# Substitutions in an antibody Fv against the NTR domain of procollagen C-endopeptidase enhancer 2

The surface covered by this antibody Fv combined a lysine-bearing helix, a hydrophobic patch of strands and loops, and exposed arginines. It belonged to the NTR domain of human procollagen C-endopeptidase enhancer 2.

Target sequence: CQQKCRRTGTLEGNYCSSDFVLAGTVITTITRDGSLHATVSIINIYKEGNLAIQQAGKNMSARLTVVCKQCPLLRRGLNYIIMGQVGEDGRGKIMPNSFIMMFKTKNQKLLDALKNKQC

Starting Fv: VH: EVQLVESGGGLVQPGRSLRLSCTASGFTLSDYQIDWVRQAPGKGLEWVAEIINSPGSPHTEYAESVKGRFTISRDDSKSIVYLQMNSLRTEDTALYYCTRVQEIIDGFDDYDVMDVWGKGTTVTVSS VL: DIQMTQSPSSVSASVGDRVTITCRASQSIFNFLNWYQQKPGKAPKLLIYKASTLQSGVPSRFSGSGSGTDFTLTISSLQPEDFASYFCQQGFFTPYTFGGGTKVEME

Backbone model:
């Protein structure tokens, strides 16, 4: 986990190369063995892939593993656009080069337009 | 040279309308978010509105104090952003700036900064 | 809305003085805090973003610090061109909000 921590590529390019794309609120984080294990409450799903979604009533959540705990640094209570790969256990896997950005209202139309894009 | 130039200010009576223009030069306006920020005489700065291009139609957002009365729009072919101000009130009296918002990406955080400001145009609303 | 409380509202200082201006947010804004300088009759100018990063062309006598809710702008040795008003601004959520300003004036 010595990689430089930065977002690379375009929004559209990362959307196409990722297994899942979602907007979510970071609810809990637990650090274990240099990895961050997060539960996110889902605001919207743009690309689900095989991501395991936990449902409790009307609330949907997903479990993510940030393989290098400080990269990206996911802050509890913040809303993010999260793109990553789905592991064999159905958890989202977030790498240092995974596309993560803050979820802002000004980006919502752009992300909604990507929902139906053919890659 | 990157520049923003505001125009269209003036003296108007309450209840009337006025349209401000913000003319951009030295950069491709369509690639940038533009905000309006106002400064009442002897007062601080108040964010008014934002506009940024997005699929379909531009994203716009307004301060609560102007929502429903002001409309921000853009004509990228003319490199102009407009602020249509309807139902003006005395509390709208201010120097109105347009600003260019630059997104600075550092790691995974997006920092919005107002890196270019015009000199402003004065709107006075009084009877 | 995130309220930004700036103090003092004014300070009288002499060239060479160290000037400190504080800004407090009503909730955590992490480091999403910008500082602007406004000279009389002029538009504001960006000085600092990310709480502590100097904008290009800004002299090193300016510095910013803080995170969360409490932030400071420091001018280590005041120069004649630094007599101006200074505003903090949160860039975390719309509506973006500004502090009330601090006027730095000649003693």
């Amino acid at each position: 986990c010595q990689q430089k921590c930065r977002r690379t590529g375009t929004l559209e390019g990362n959307y196409c190369s990722s297994d899942f794309v979602l907007a979510g609120t970071v609810i809990t984080t637990i650090t274990r063995d240099g990895s961050l294990h997060a539960t996110v409450s889902i605001i919207n799903i743009y690309k689900e892939g095989n991501l395991a979604i936990q449902q409790a009533g009307k609330n949907m959540s997903a479990r993510l593993t940030v393989v290098c705990k400080q990269c990206p640094l996911l802050r509890r209570g913040l809303n993010y656009i999260i793109m990553g790969q789905v592991g064999e256990d159905g958890r989202g896997k977030i790498m240092p080069n995974s596309f993560i950005m803050m979820f802002k209202t000004k980006n919502q139309k752009l992300l909604d337009a990507l929902k139906n894009k053919q890659c | 040279e990157v520049q923003l130039v505001e125009s269209g200010g003036g003296l108007v009576q309450p209840g009337r309308s006025l349209r401000l223009s913000c003319t951009a030069s030295g950069f491709t306006l369509s690639d940038y978010q533009i905000d309006w920020v106002r400064q009442a005489p002897g007062k601080g700065l108040e964010w008014v509105a934002e506009i940024i291009n997005s699929p379909g139609s531009p994203h716009t957002e307004y301060a609560e104090s102007v929502k429903g009365r002001f409309t921000i729009s853009r004509d990228d072919s003319k490199s102009i952003v407009y602020l249509q101000m309807n139902s003006l009130r005395t509390e709208d009296t201010a120097l109105y700036y347009c600003t260019r918002v630059q997104e600075i990406i550092d790691g995974f955080d997006d920092y919005d900064v107002m890196d270019v400001w015009g000199k402003g145009t004065t709107v006075t609303v009084s009877s | 809305d995130i309220q930004m409380t700036q103090s003092p509202s004014s300070v009288s200082a002499s060239v060479g003085d160290r000037v400190t201006i504080t800004c407090r947010a009503s909730q955590s804004i992490f480091n999403f805090l910008n500082w602007y300088q406004q000279k009389p009759g002029k538009a504001p100018k960006l000085l600092i973003y990310k709480a502590s990063t100097l904008q290009s062309g800004v002299p090193s006598r300016f510095s910013g610090s803080g995170s969360g809710t409490d932030f400071t702008l420091t001018i280590s040795s005041l120069q004649p061109e630094d007599f101006a008003s200074y505003f903090c601004q949160q860039g975390f959520f719309t509506p973006y909000t500004f502090g009330g300003g601090t006027k730095v004036e000649m003693e």

All structures were computed, and each change in binding came from a model's assessment of the interface, not from measurement. Antibody residues are labelled heavy or light and numbered sequentially along each chain.

## Round 1

Heavy S57Y replaced a CDR-H2 serine that hydrogen-bonded to target K109 through both backbone and side chain. The variant came out ahead in the prediction and became the current lead. In a shifted pose, the tyrosine lay against target L110 and A113, while heavy F108 gained contact with target L74 and Y80, and heavy D109 hydrogen-bonded to that same Y80. Covering more nonpolar surface probably helped.

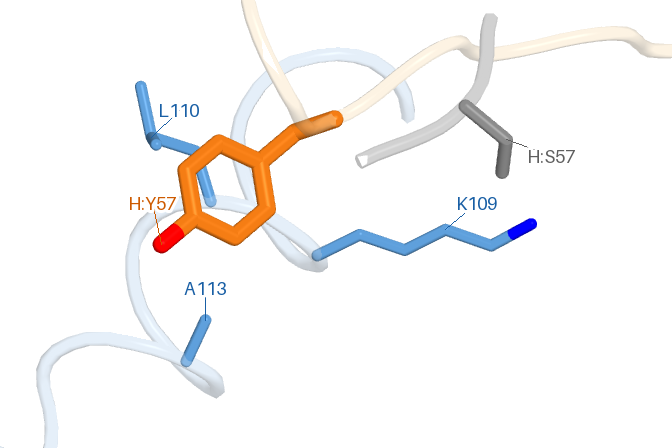
Heavy S57Y is shown with the old side chain in gray, the new one in orange, and target K109, L110 and A113 in blue. Throughout, dashed lines are the polar contacts of just the one model drawn; the text goes by what most predictions agree on, which may be fewer bonds.

## Round 2

Heavy I52L/P55D/F108Y altered two loops. In CDR-H2, I52 rested on target K106 and P55 had no steady partner; in CDR-H3, F108 touched target C5, P72, L74, Y80 and I100. The prediction placed the variant behind the lead. The Fv sat differently, with heavy L52 against target K4, heavy D55 grazing target Q3, and heavy Y108 still on the hydrophobic patch. No single substitution could be blamed.

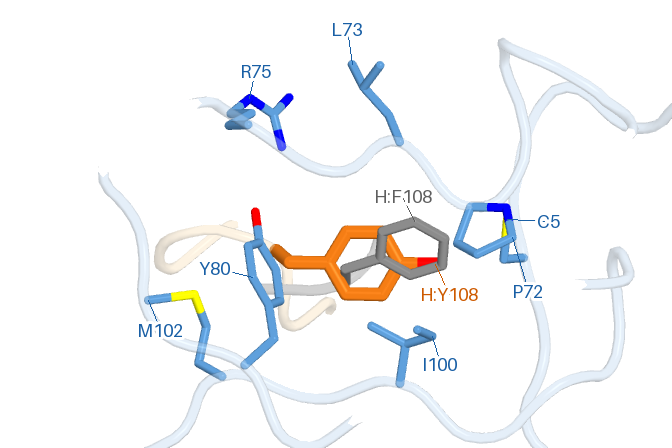
Heavy F108Y appears with target C5, P72, L73, R75, Y80, I100 and M102.

## Round 3

Heavy S54R put arginine at a CDR-H2 position lacking any lasting target contact. It probably came out behind in the prediction and was not kept. The arginine hydrogen-bonded to the backbone of target Q2 in a different pose, which may have suited the rest of the interface less well.

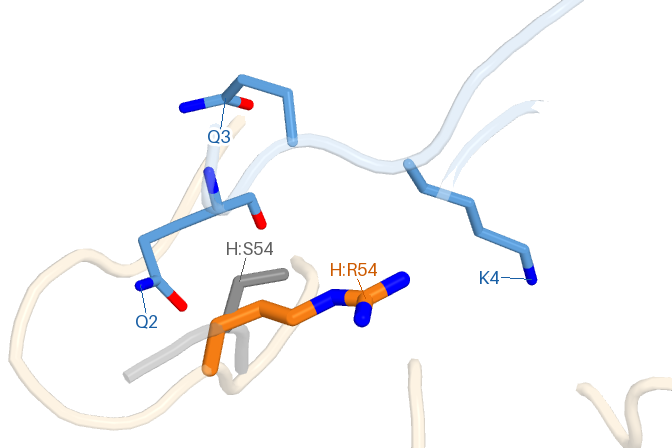
Heavy S54R is drawn beside target Q2, Q3 and K4.

## Round 4

Heavy I52L/D106E/D110E changed the isoleucine on target K106 and lengthened two CDR-H3 acids. Heavy D106 had no regular partner, whereas heavy D110 formed a salt bridge with target R7 and a backbone hydrogen bond to target K104. This combination fell far behind in the prediction. The model found no reliable placement for the Fv, so contacts could not explain the loss.

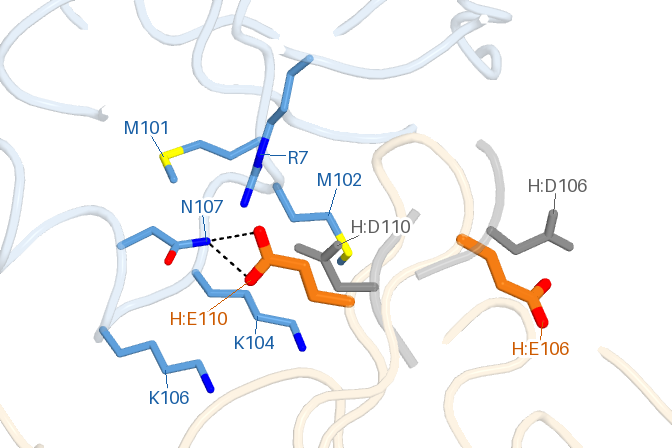
Heavy D106E/D110E is shown with target R7, M101, M102, K104, K106 and N107.

## Round 5

Heavy I52L/F108Y was combined with light F30H. The heavy residues had touched target K106 and the hydrophobic patch, respectively, and light F30 in CDR-L1 lay over target G77 and L78. In the prediction, the variant trailed the lead by a wide margin. Its pose was too uncertain to interpret.

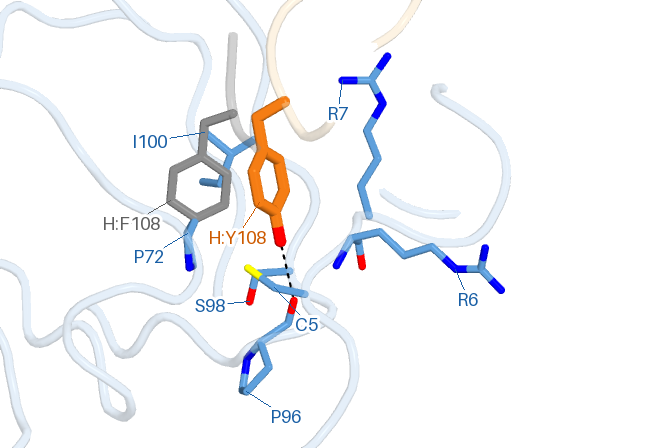
Heavy F108Y appears among target residues including C5, R7, P72 and I100.

## Round 6

Heavy Q33E/D109M was paired with light F92Y. Heavy Q33 had hydrogen-bonded to target K106, heavy D109 had engaged target R75 and Y80, and light F92 had leaned on target L78 and M102. The variant came out far behind in the prediction, without a dependable pose. Methionine cannot keep a salt bridge to target R75, a plausible cost that was never tested alone.

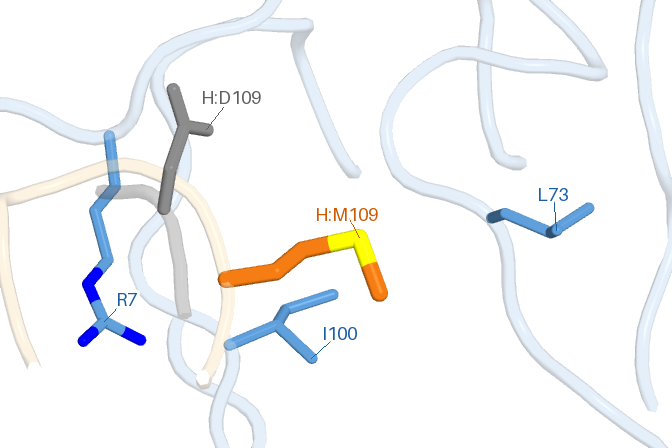
Heavy D109M is drawn with target R7, L73 and I100.

## Round 7

Heavy I52L/Y57L/F108Y exchanged the side chains resting on target K106, on target L110 and A113, and on the hydrophobic patch. The prediction left it far behind the current lead. No trustworthy complex emerged to separate the three effects.

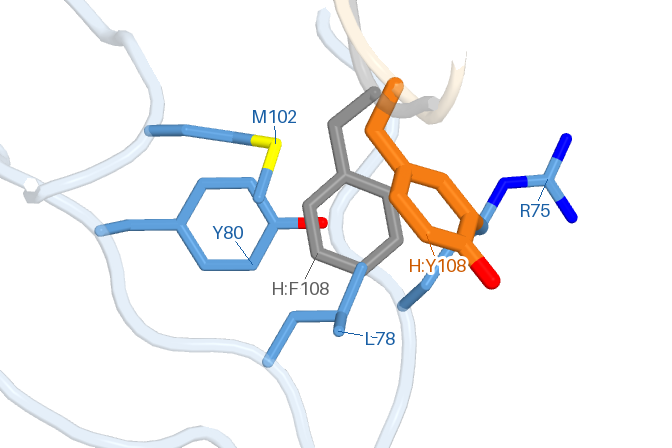
Heavy F108Y is shown near target R75, L78, Y80 and M102.

## Round 8

Heavy I52L alone moved a branch in the side chain touching target K106. The variant finished far behind in the prediction, with its pose unresolved. This substitution could therefore have accounted for the losses in rounds 2, 4, 5 and 7. Perhaps this version of CDR-H2 relied on isoleucine's shape to hold its position.

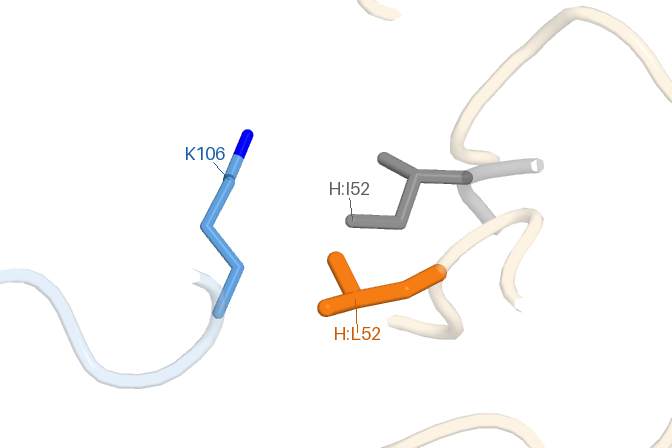
Heavy I52L appears beside target K106.

## Round 9

Heavy P55E/Y57L was joined by light N31D. Heavy P55 had no stable contact, heavy Y57 covered target L110 and A113, and light N31 only brushed target R75. This variant came out far ahead in the prediction and became the current lead.

Heavy E55 nestled against target T10, L11 and L110 and hydrogen-bonded to the backbone of target L11 and E12, despite the latter's like charge. Exposed backbone amides at the start of a helix often suit a carboxylate. Heavy L57 lay along target K109 and L110, and light D31 formed a salt bridge with target R75. Either new acid may have anchored the Fv, but the three contributions were not separated.

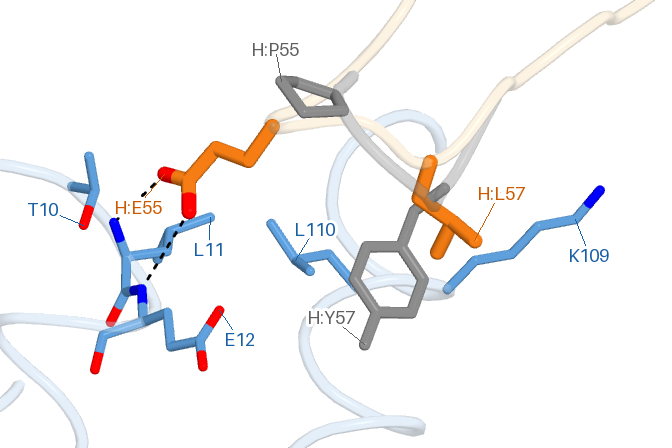
Heavy P55E/Y57L is shown with target T10, L11, E12, K109 and L110.

## Round 10

Heavy S54R/P58I/D106E changed three loosely involved residues. The serine skimmed target K106, N107 and L110, the proline grazed target K109, and the aspartate had no consistent partner. The variant edged slightly ahead in the prediction, and all three substitutions were carried forward.

Heavy R54 touched target L11 and hydrogen-bonded to target N107, although it approached the positive charge of target K106. The backbone of heavy I58 bonded to target K109, heavy E103 gained a salt bridge to target K106, and heavy E106 stayed unengaged. The contrast with round 3 suggested that the arginine's effect depended on its neighbours.

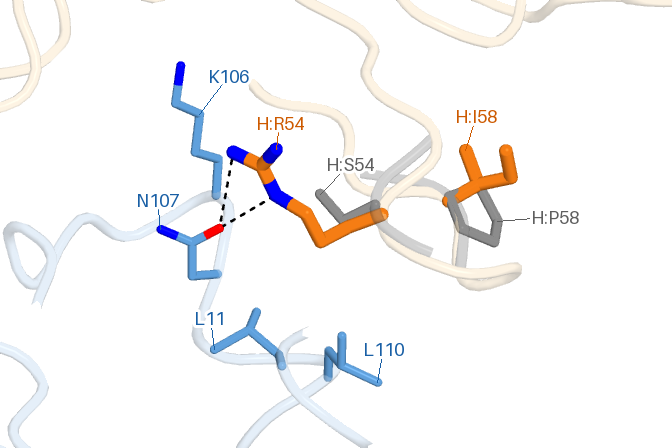
Heavy S54R/P58I is drawn with target L11, K106, N107 and L110.

## Round 11

Heavy I52L/I58T and light F30H altered residues contacting target K106, K109 and the G77–L78 pair, respectively. The prediction put the variant about level with the lead, which was retained. Each new residue preserved those contacts, though heavy R54 left target L11 and heavy E103 lost its bridge to target K106. Leucine at heavy 52 was thus tolerated here, possibly because the loop was now better anchored.

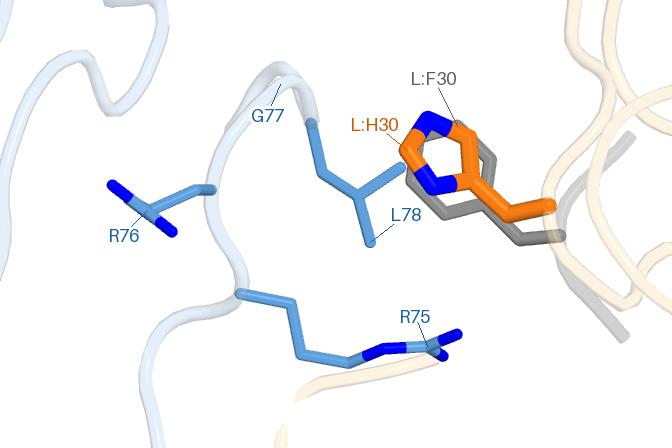
Light F30H appears with target R75, R76, G77 and L78.

## Round 12

Heavy Q33E/R54Y/F108Y replaced hydrogen-bond partners of target K106 and N107, along with the ring on the hydrophobic patch. Predicted binding scarcely moved, and the lead stood. Heavy E33 only grazed target K106, heavy Y54 spread over target L11, K106, N107 and L110, and heavy Y108 added a hydrogen bond to the backbone of target P72. Polar contacts were both gained and lost elsewhere, so the effects may have cancelled.

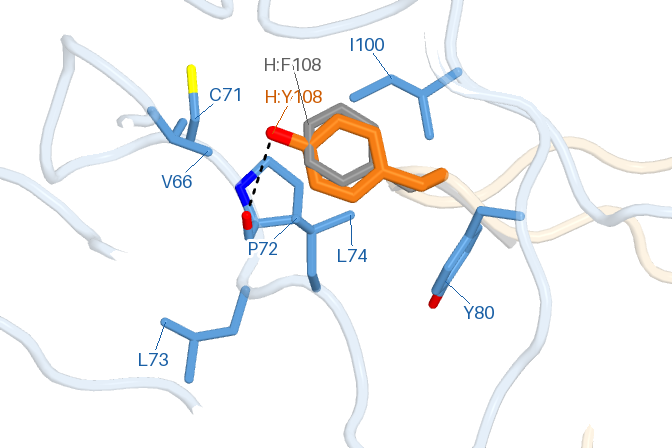
Heavy F108Y is shown among target V66, C71, P72, L73, L74, Y80 and I100.

## Round 13

Heavy D110M removed an aspartate that formed a salt bridge with target R7 and hydrogen bonds with target M102 and K104. The variant came out roughly even in the prediction and was not adopted. Methionine settled against target M101 and K104, and heavy F108 gained a backbone hydrogen bond with target M102. These contacts plausibly offset the lost charge pair.

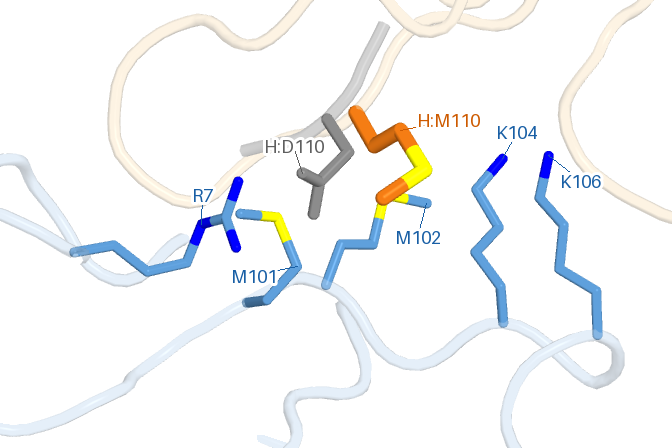
Heavy D110M is drawn with target R7, M101, M102, K104 and K106.

## Round 14

Heavy I52V/R54V was combined with light F32E. Heavy I52 had touched target K106, heavy R54 had reached target L11 and N107, and light F32 had covered target L78 and M102. The variant came out behind in the prediction and was set aside. Heavy V52 still met target K106, heavy V54 touched target L110, and light E32 formed a salt bridge with target K104. Losing aromatic cover may have hurt, although the valines could also have contributed.

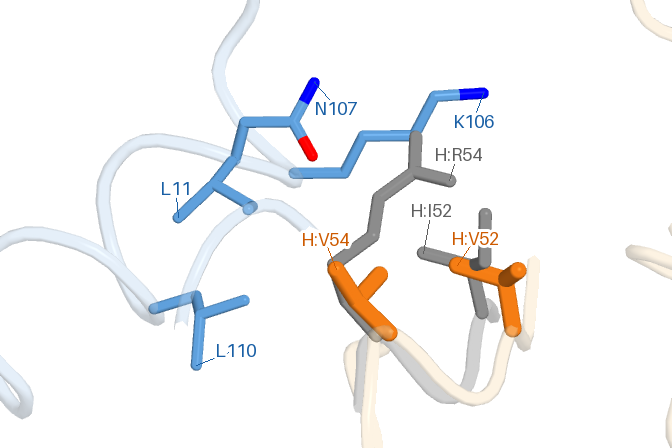
Heavy I52V/R54V appears with target L11, K106, N107 and L110.

## The resulting design

The best design was the lead from round 10, which stood far ahead of the start in the prediction. It differed from the start by heavy S54R/P55E/S57L/P58I/D106E and light N31D.

Final Fv: VH: EVQLVESGGGLVQPGRSLRLSCTASGFTLSDYQIDWVRQAPGKGLEWVAEIINREGLIHTEYAESVKGRFTISRDDSKSIVYLQMNSLRTEDTALYYCTRVQEIIEGFDDYDVMDVWGKGTTVTVSS VL: DIQMTQSPSSVSASVGDRVTITCRASQSIFDFLNWYQQKPGKAPKLLIYKASTLQSGVPSRFSGSGSGTDFTLTISSLQPEDFASYFCQQGFFTPYTFGGGTKVEME

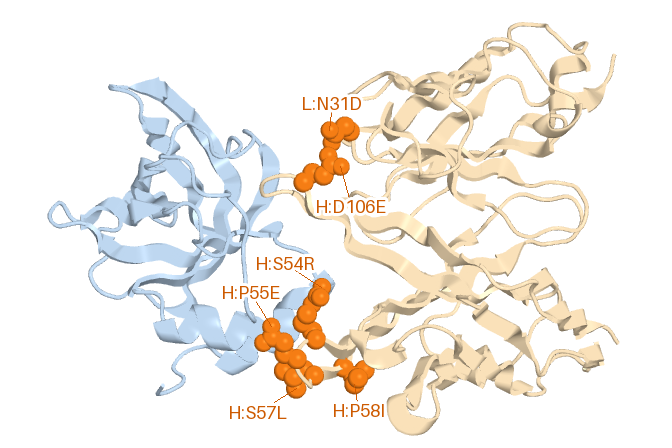
The whole complex is shown with the target in pale blue, the Fv in pale orange, and side chains that differ from the start as orange spheres.

## What the target wanted from a binder

The predictions favored acids facing the target's basic residues: heavy D109 and light D31 at target R75, heavy D112 at target K104 and K106, and heavy E103 also at K106. Aromatic rings at heavy 108 and light 30, 32 and 92 covered the hydrophobic patch around target L78, Y80, I100 and M102. In CDR-H2, the favored arrangement placed glutamate at heavy 55 against the backbone of target L11 and E12, with a sizeable hydrophobic side chain at heavy 57 on target L110.

Heavy 110 accepted methionine as well as aspartate, and heavy 54 and 108 accepted tyrosine in one combination. Isoleucine was the safest predicted choice at heavy 52, where leucine was tolerated only in a remodelled loop. The predictions also cautioned against removing the acid at heavy 109 or charging light 32, though both warnings came only from combined substitutions.